Nanobody mutations against a BsuPI domain protein

An isoleucine on a target strand sat at the centre of this site: the starting nanobody covered its side chain with hydrophobic residues and hydrogen-bonded to its backbone through CDR3. The target was the intracellular proteinase inhibitor BsuPI domain-containing protein from a Thermoplasmata archaeon. All structures and binding outcomes here were computed, and none was measured.

Target sequence: MKIISVGEKDMVWHFGERVTLNVTVKSSTLLDNVTITIAGLKNKLNQMKLYKSTVIELAKGTDIISFSYSVPTCSPCNRLDPGVYYVNATISRNGEVLAEGSGTVKLVK

Starting nanobody: QVQLQESGGGLVQAGGSLRLSCAASGNIDSILLMGWYRQAPGKEREFVAGITSSGTLYADSVKGRFTISRDNAKNTVYLQMNSLKPEDTAVYYCAAQEEDAQARYWGQGTQVTVSS

Modelled complex:
Amino acid sequence: MKIISVGEKDMVWHFGERVTLNVTVKSSTLLDNVTITIAGLKNKLNQMKLYKSTVIELAKGTDIISFSYSVPTCSPCNRLDPGVYYVNATISRNGEVLAEGSGTVKLVK
Amino acid sequence: QVQLQESGGGLVQAGGSLRLSCAASGNIDSILLMGWYRQAPGKEREFVAGITSSGTLYADSVKGRFTISRDNAKNTVYLQMNSLKPEDTAVYYCAAQEEDAQARYWGQGTQVTVSS
């Protein structure tokens, strides 16, 4: 099990925008009851402003999982400055971490 | 809450083409991704192609031969399959992922058989 990508190359999100984040994975076998967790946009207080989780079946070979997210509308209120942030994905099953991966996104006004 | 209906499968000779359709109905406003998966006899289901608002993705085995597209007015996703090979023989399933859902919705499948 491995994460191929978290989002697209050179992703740009605007404050207040509703966006889609795609996670591409690869598995040697079909796996059911897999938890995929997305965390990122860590602010100045070390709070993850992006956190999403879902349970899904992963097909054999390549697979893609989509998440929607509403980017915060107020930079000062969320203590998020424009800039480059990590977005991390974790794949787990039955409490065991199977894979981790990351991508980046540029937040702009 | 989402229903998916595939059509367009059949028997075709190697090198031929088929076009699959998947019509979505029900509570479709929350669908983030639609895609195609396939399962050959005695094998596990595998990803073929997917389409989101941000783009398309293909399995390595079908890149350059298959094209996924979407008609939003009809809530229908298509899979154009060209240069078909016997290895493409499988039941093809349409699938949809929606917001906050913990599972995919699946169609009933359509058989594609490629003879040599």

Residues were numbered sequentially along each chain, without an antibody numbering scheme.

Variant 1. Against the starting design, Q102→P likely tied on binding. The CDR3 glutamine only grazed target T54, V55 and I56, and proline did the same, so there seemed little to gain or lose. The starting design was kept.

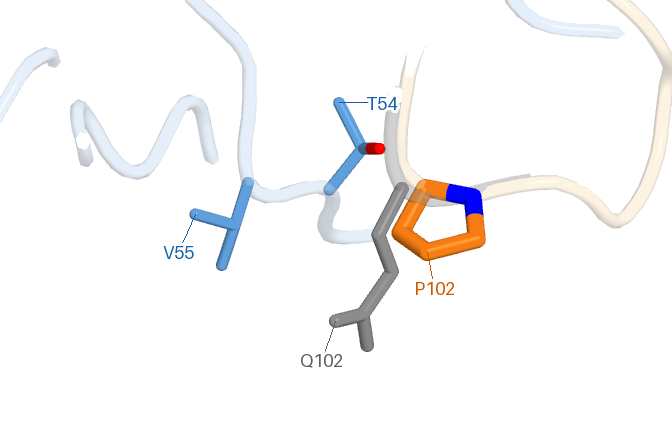
Q102→P beside target T54 and V55, with the old side chain in gray, the new one in orange and target residues in blue. Only one of the repeated predictions is pictured each time, with dashes for its possible hydrogen bonds; the text follows the consensus of the predictions, so the two can differ.

Variant 2. L57→G + E99→Y weakened predicted binding and was dropped. In CDR2, glycine gave up most of leucine's contact with target I64. In CDR3, tyrosine still lay against target S68 but lacked glutamate's hydrogen bond to it and salt bridge to target R18. Either mutation could have been responsible.

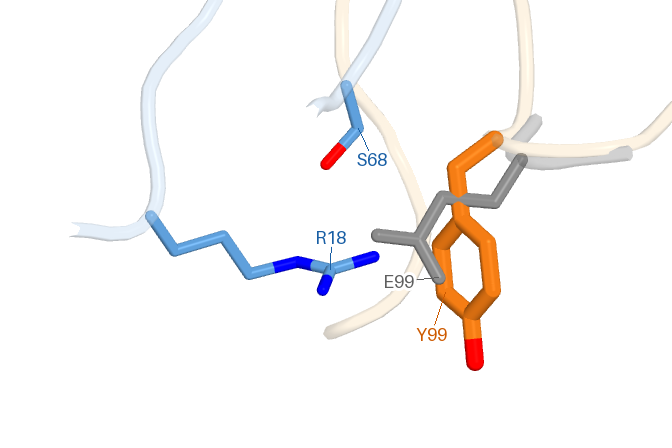
E99→Y with target R18 and S68.

Variant 3. With Q97→F, binding was expected to decrease relative to the starting design. The CDR3 glutamine had rested on target I56 and hydrogen-bonded to the backbone of I64 and S66. Phenylalanine, with no polar group, merely brushed target D63 and I64. New contacts from binder D100 to target S66, F67 and S68 apparently did not compensate, and the mutation was discarded.

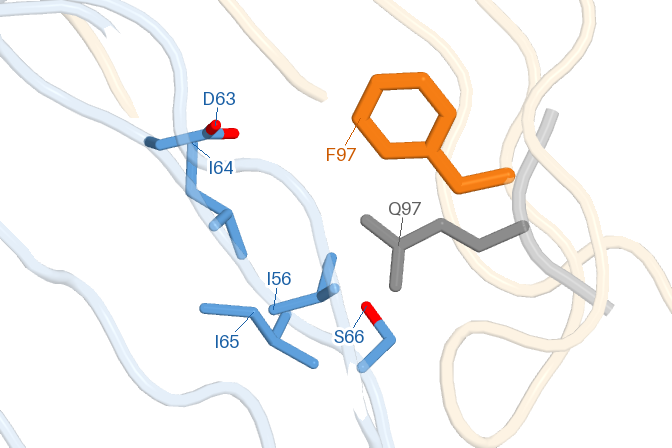
Q97→F among target I56, D63, I64, I65 and S66.

Variant 4. With T52→Q + R104→N, the binder was expected to bind far less tightly. Binder T52 in CDR2 had hydrogen-bonded to target N22. Binder R104 in CDR3 had formed a salt bridge with target D63, leaned on I56 and bonded to the backbone of E57 and I64. The variant could not be placed reliably and was dropped, so the loss of arginine's charge and reach remained only a plausible cause.

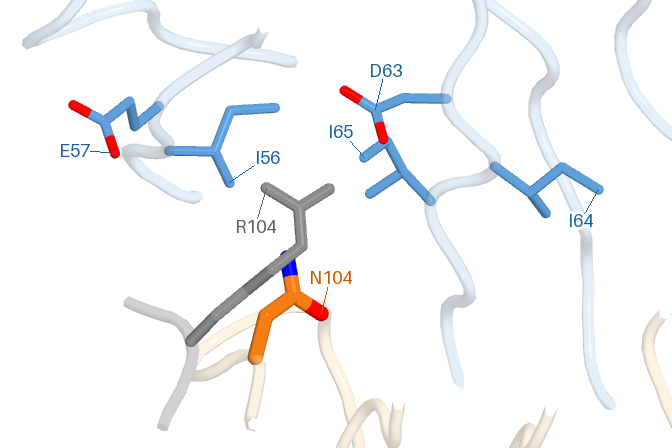
R104→N with target I56, E57, D63 and I64.

Variant 5. Against the starting design, T52→S + E99→D + Q102→D likely won on binding. Serine preserved the hydrogen bond to target N22. The shorter acid at 99 kept its bonds to target R18 and S68 and added a salt bridge to K52, while binder D102 stayed peripheral. Framework E44 also gained a hydrogen bond to target T29. Better charge pairing may have helped, though no mutation was isolated. All three were carried forward.

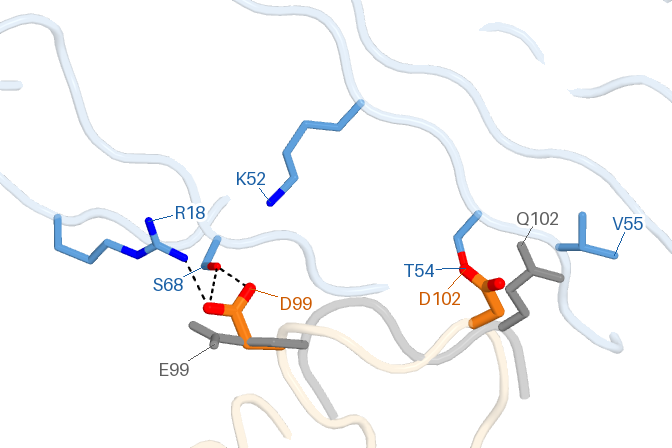
E99→D + Q102→D with target R18, K52, T54, V55 and S68.

Variant 6. L32→H + S52→L weakened modelled binding. In CDR1, leucine had spanned target S66, F67 and S68; histidine touched T20 and hydrogen-bonded to S66 but left F67 and S68. Leucine at 52 traded the hydrogen bond with target N22 for packing against N22 and I64. Either exchange of polar and hydrophobic character may have cost binding, and neither was kept.

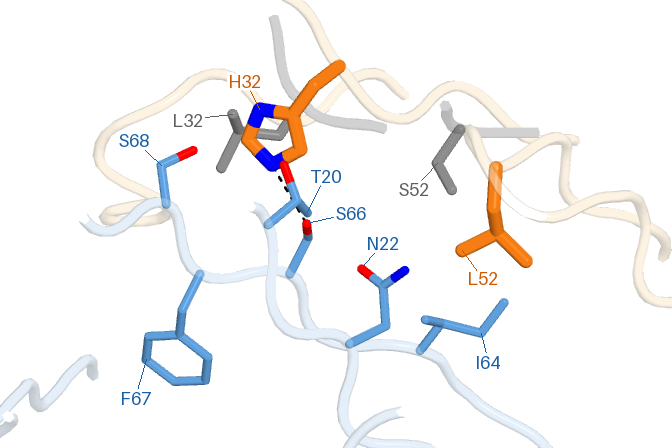
L32→H + S52→L with target T20, N22, I64, S66, F67 and S68.

Variant 7. After L32→W + L57→V + A101→M, binding was expected to fall far below that of the best design so far. The leucines had covered target I64 and S66 through S68, while A101 in CDR3 had skimmed target T54. No dependable pose emerged, so the contacts could not explain the loss. The variant was set aside.

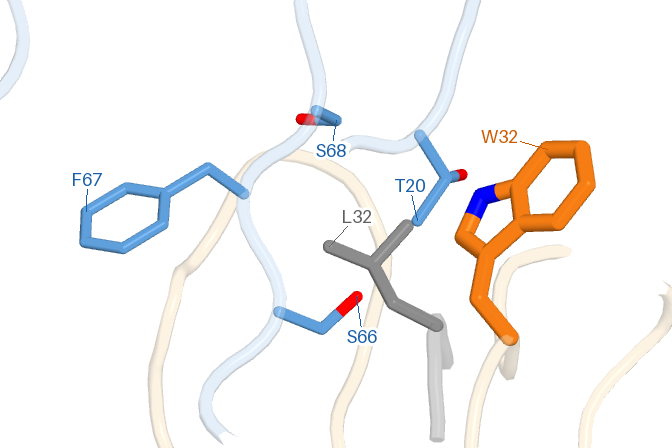
L32→W with target T20, S66, F67 and S68.

Variant 8. With L57→F, the binder was expected to bind about as tightly. The ring maintained the contact with target I64 and also reached N22. Binder S54 gained a hydrogen bond to target N22, while binder L33 came away from target S66. The position seemed to tolerate a larger hydrophobe without benefiting, and leucine stayed.

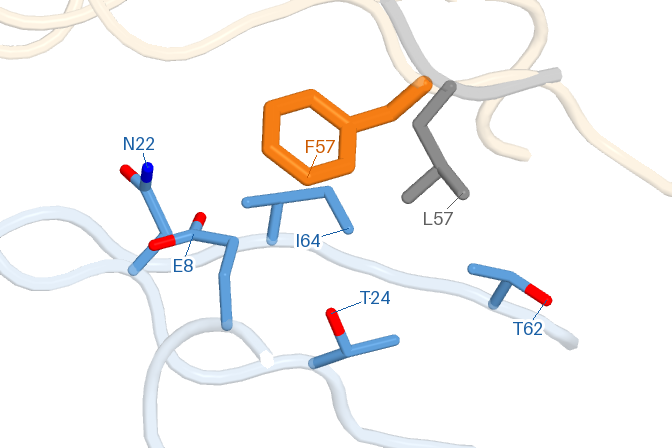
L57→F with target E8, N22, T24, T62 and I64.

Variant 9. Against the best design so far, L32→H + S53→Y likely lost heavily on binding. Histidine again left target F67 and S68 for T20 and a hydrogen bond to S66. The CDR2 tyrosine, like serine, hardly reached target T20, and binder D99 lost its salt bridge to target K52. These changes did not clearly account for so large a drop. Both mutations were discarded.

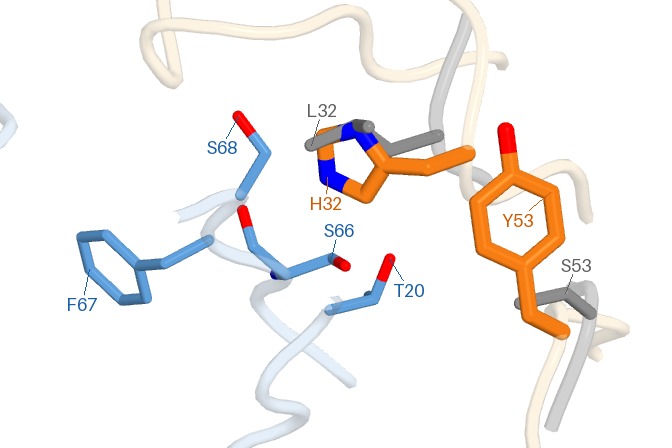
L32→H + S53→Y with target T20, S66, F67 and S68.

Variant 10. Q97→Y sharply weakened predicted binding and was not kept. Tyrosine lay against target I65 and S66 without glutamine's hydrogen bonds to the backbone. Binder R104 also lost its hold on target I56 and the I64 backbone, and binder D99 its bridge to target K52. The bulky ring probably disturbed the neighbouring CDR3 residues.

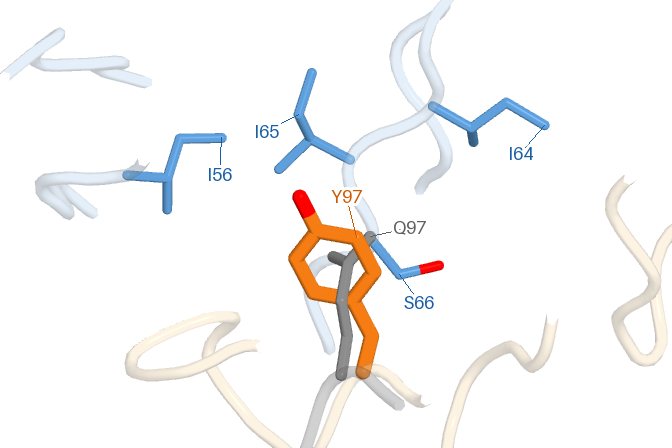
Q97→Y with target I56, I64, I65 and S66.

Variant 11. With M34→T + S54→T, binding was expected to increase over the best design so far. Position 34 in CDR1 made no lasting target contact before or after. In CDR2, serine had only skirted target E8 and N22, whereas threonine hydrogen-bonded to both and packed against E8. Binder L57 also reached target T62. The added methyl at 54 may have oriented the hydroxyl, but an indirect effect from 34 could not be excluded. Both were carried forward.

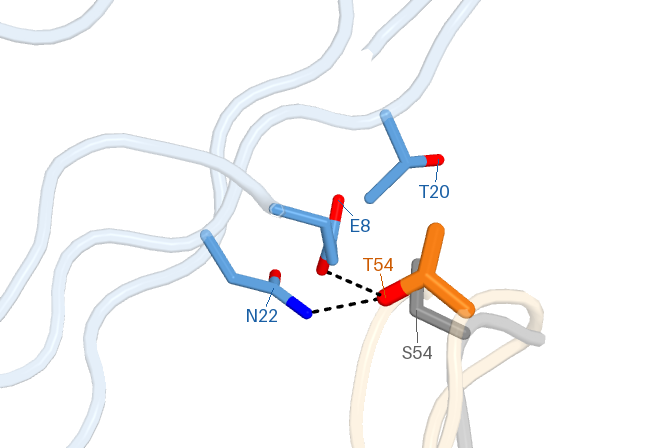
S54→T with target E8, T20 and N22.

Variant 12. With A103→G, the binder was expected to bind more tightly. The CDR3 alanine had scarcely met target V55, but glycine formed a backbone-to-backbone hydrogen bond with it, perhaps because the smaller, more flexible residue let the loop approach. Binder S53 and T54 gained contacts with target T20, and framework E44 with target K60, while binder L57 left target T62. The mutation was kept.

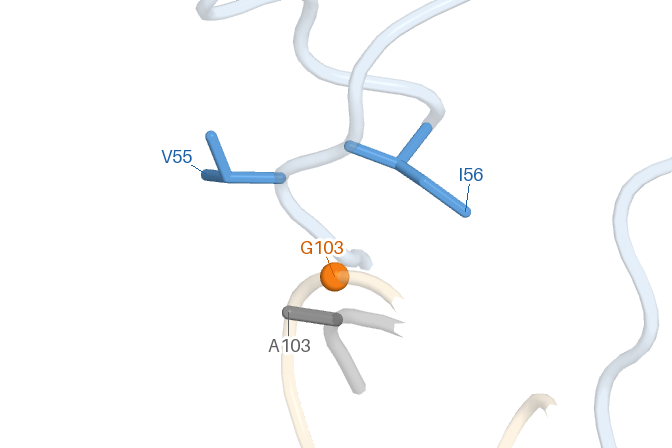
A103→G with target V55 and I56.

Variant 13. Against the best design so far, L32→W + L33→I + Q97→V likely lost on binding by a wide margin. Tryptophan settled on target T20, away from S66 through S68, and isoleucine lost the CDR1 packing on target I64 and S66. Valine touched target S66 but could not replace glutamine's hydrogen bonds. The pose shifted, framework Y37 and R45 lost contacts with target A59 and K60, and the variant was dropped.

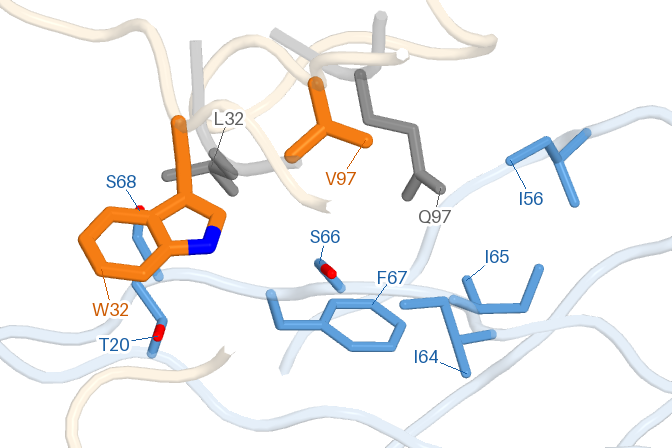
Q97→V + L32→W with target T20, I56 and I64 through S68.

Variant 14. D99→H left predicted binding essentially unchanged. Aspartate's salt bridge to target R18 and hydrogen bond to S68 gave way to glancing contacts. The contacts did not explain the tie, though it suggested that an acid was not essential in this design. Aspartate stayed.

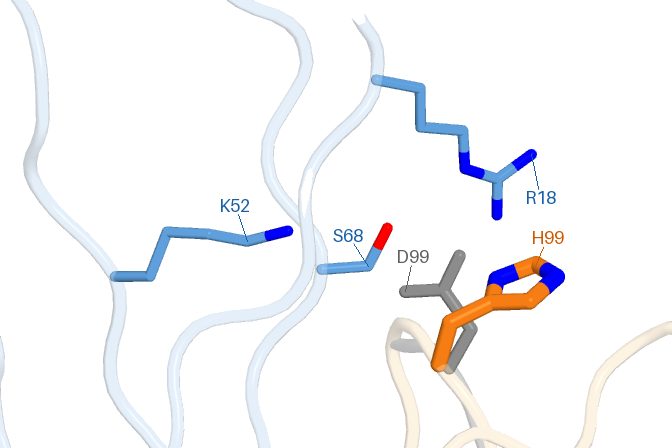
D99→H with target R18, K52 and S68.

Variant 15. After L32→S + Q97→L + D99→N, binding was expected to drop steeply from the best design so far. Serine and asparagine made no sustained target contact. Leucine rested on target S66 without glutamine's bonds to the backbone, and binder L33 and S53 lost contacts with target S66 and T20. Some new framework contacts appeared but seemingly could not offset the loosened grip on the strand. Nothing was kept.

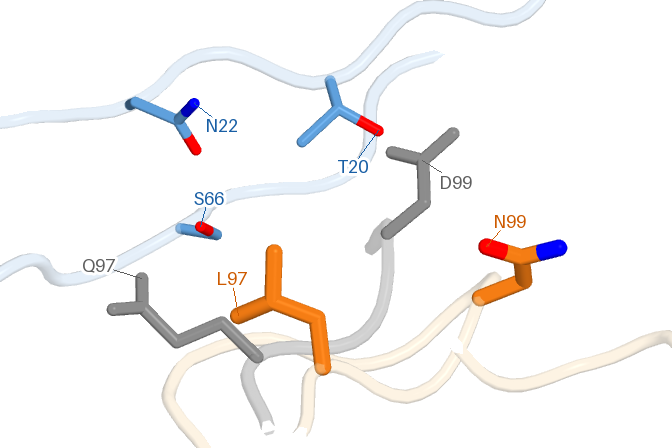
Q97→L + D99→N with target T20, N22 and S66, the old binder superimposed on the new pose.

Variant 16. With L32→V + L57→G + R104→Y, the binder was expected to bind far less tightly. It adopted a different pose in which none of the new residues held a stable target contact. The leucines' packing was gone, as were arginine's salt bridge to target D63 and its hydrogen bonds to the backbone. The individual effects could not be separated, and the variant was discarded.

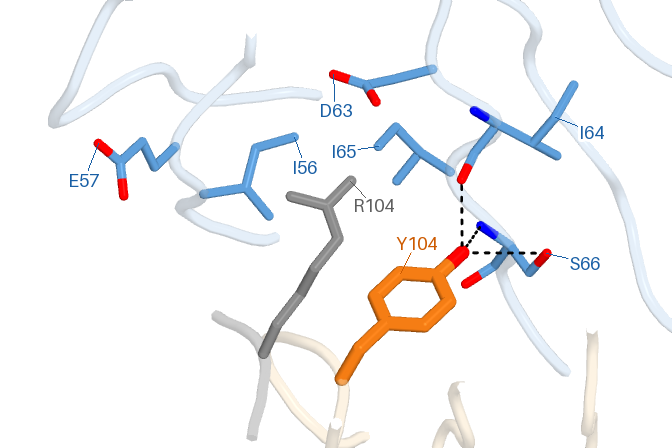
R104→Y with target I56, E57 and D63 through S66.

The best design overall was variant 12, carrying M34→T + T52→S + S54→T + E99→D + Q102→D + A103→G. It was predicted to bind far better than the start, with a confidently modelled interface.

Final nanobody: QVQLQESGGGLVQAGGSLRLSCAASGNIDSILLTGWYRQAPGKEREFVAGISSTGTLYADSVKGRFTISRDNAKNTVYLQMNSLKPEDTAVYYCAAQEDDADGRYWGQGTQVTVSS

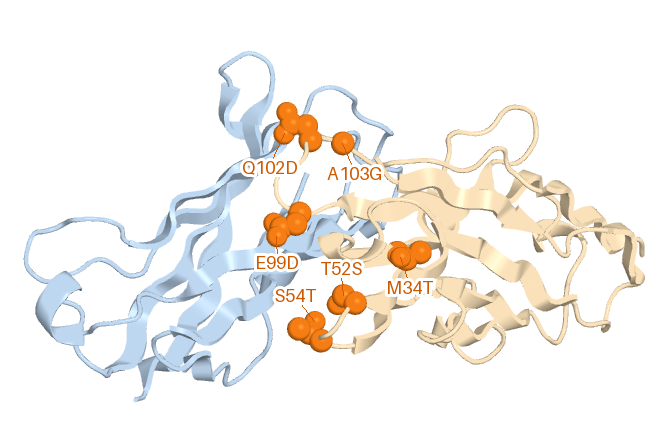
The final complex, with the target in pale blue, the binder in pale orange and side chains that differ from the start as orange spheres.

The predictions favored a binder that covered the side chains of the target strand from T62 to S68 while hydrogen-bonding to its backbone. Binder Q97 had the clearest support, since either aromatic replacement alone weakened predicted binding. Binder R104 added backbone bonds and a positive charge opposite target D63, and L32 and L33 supplied aliphatic packing, though these were only mutated in combinations. Binder position 57 accepted leucine or phenylalanine over target I64. Framework Y37, E44, R45 and F47 also lined the interface but were never varied.

Around that core, the predictions favored small residues: CDR2 hydroxyls facing target E8, T20 and N22, and glycine at 103 beside the target V55 backbone. Binder position 99 tolerated aspartate or histidine. They argued against aromatics at 97 and, less certainly, against replacing L32 or R104, shrinking L57, or adding bulk at 52 and 53.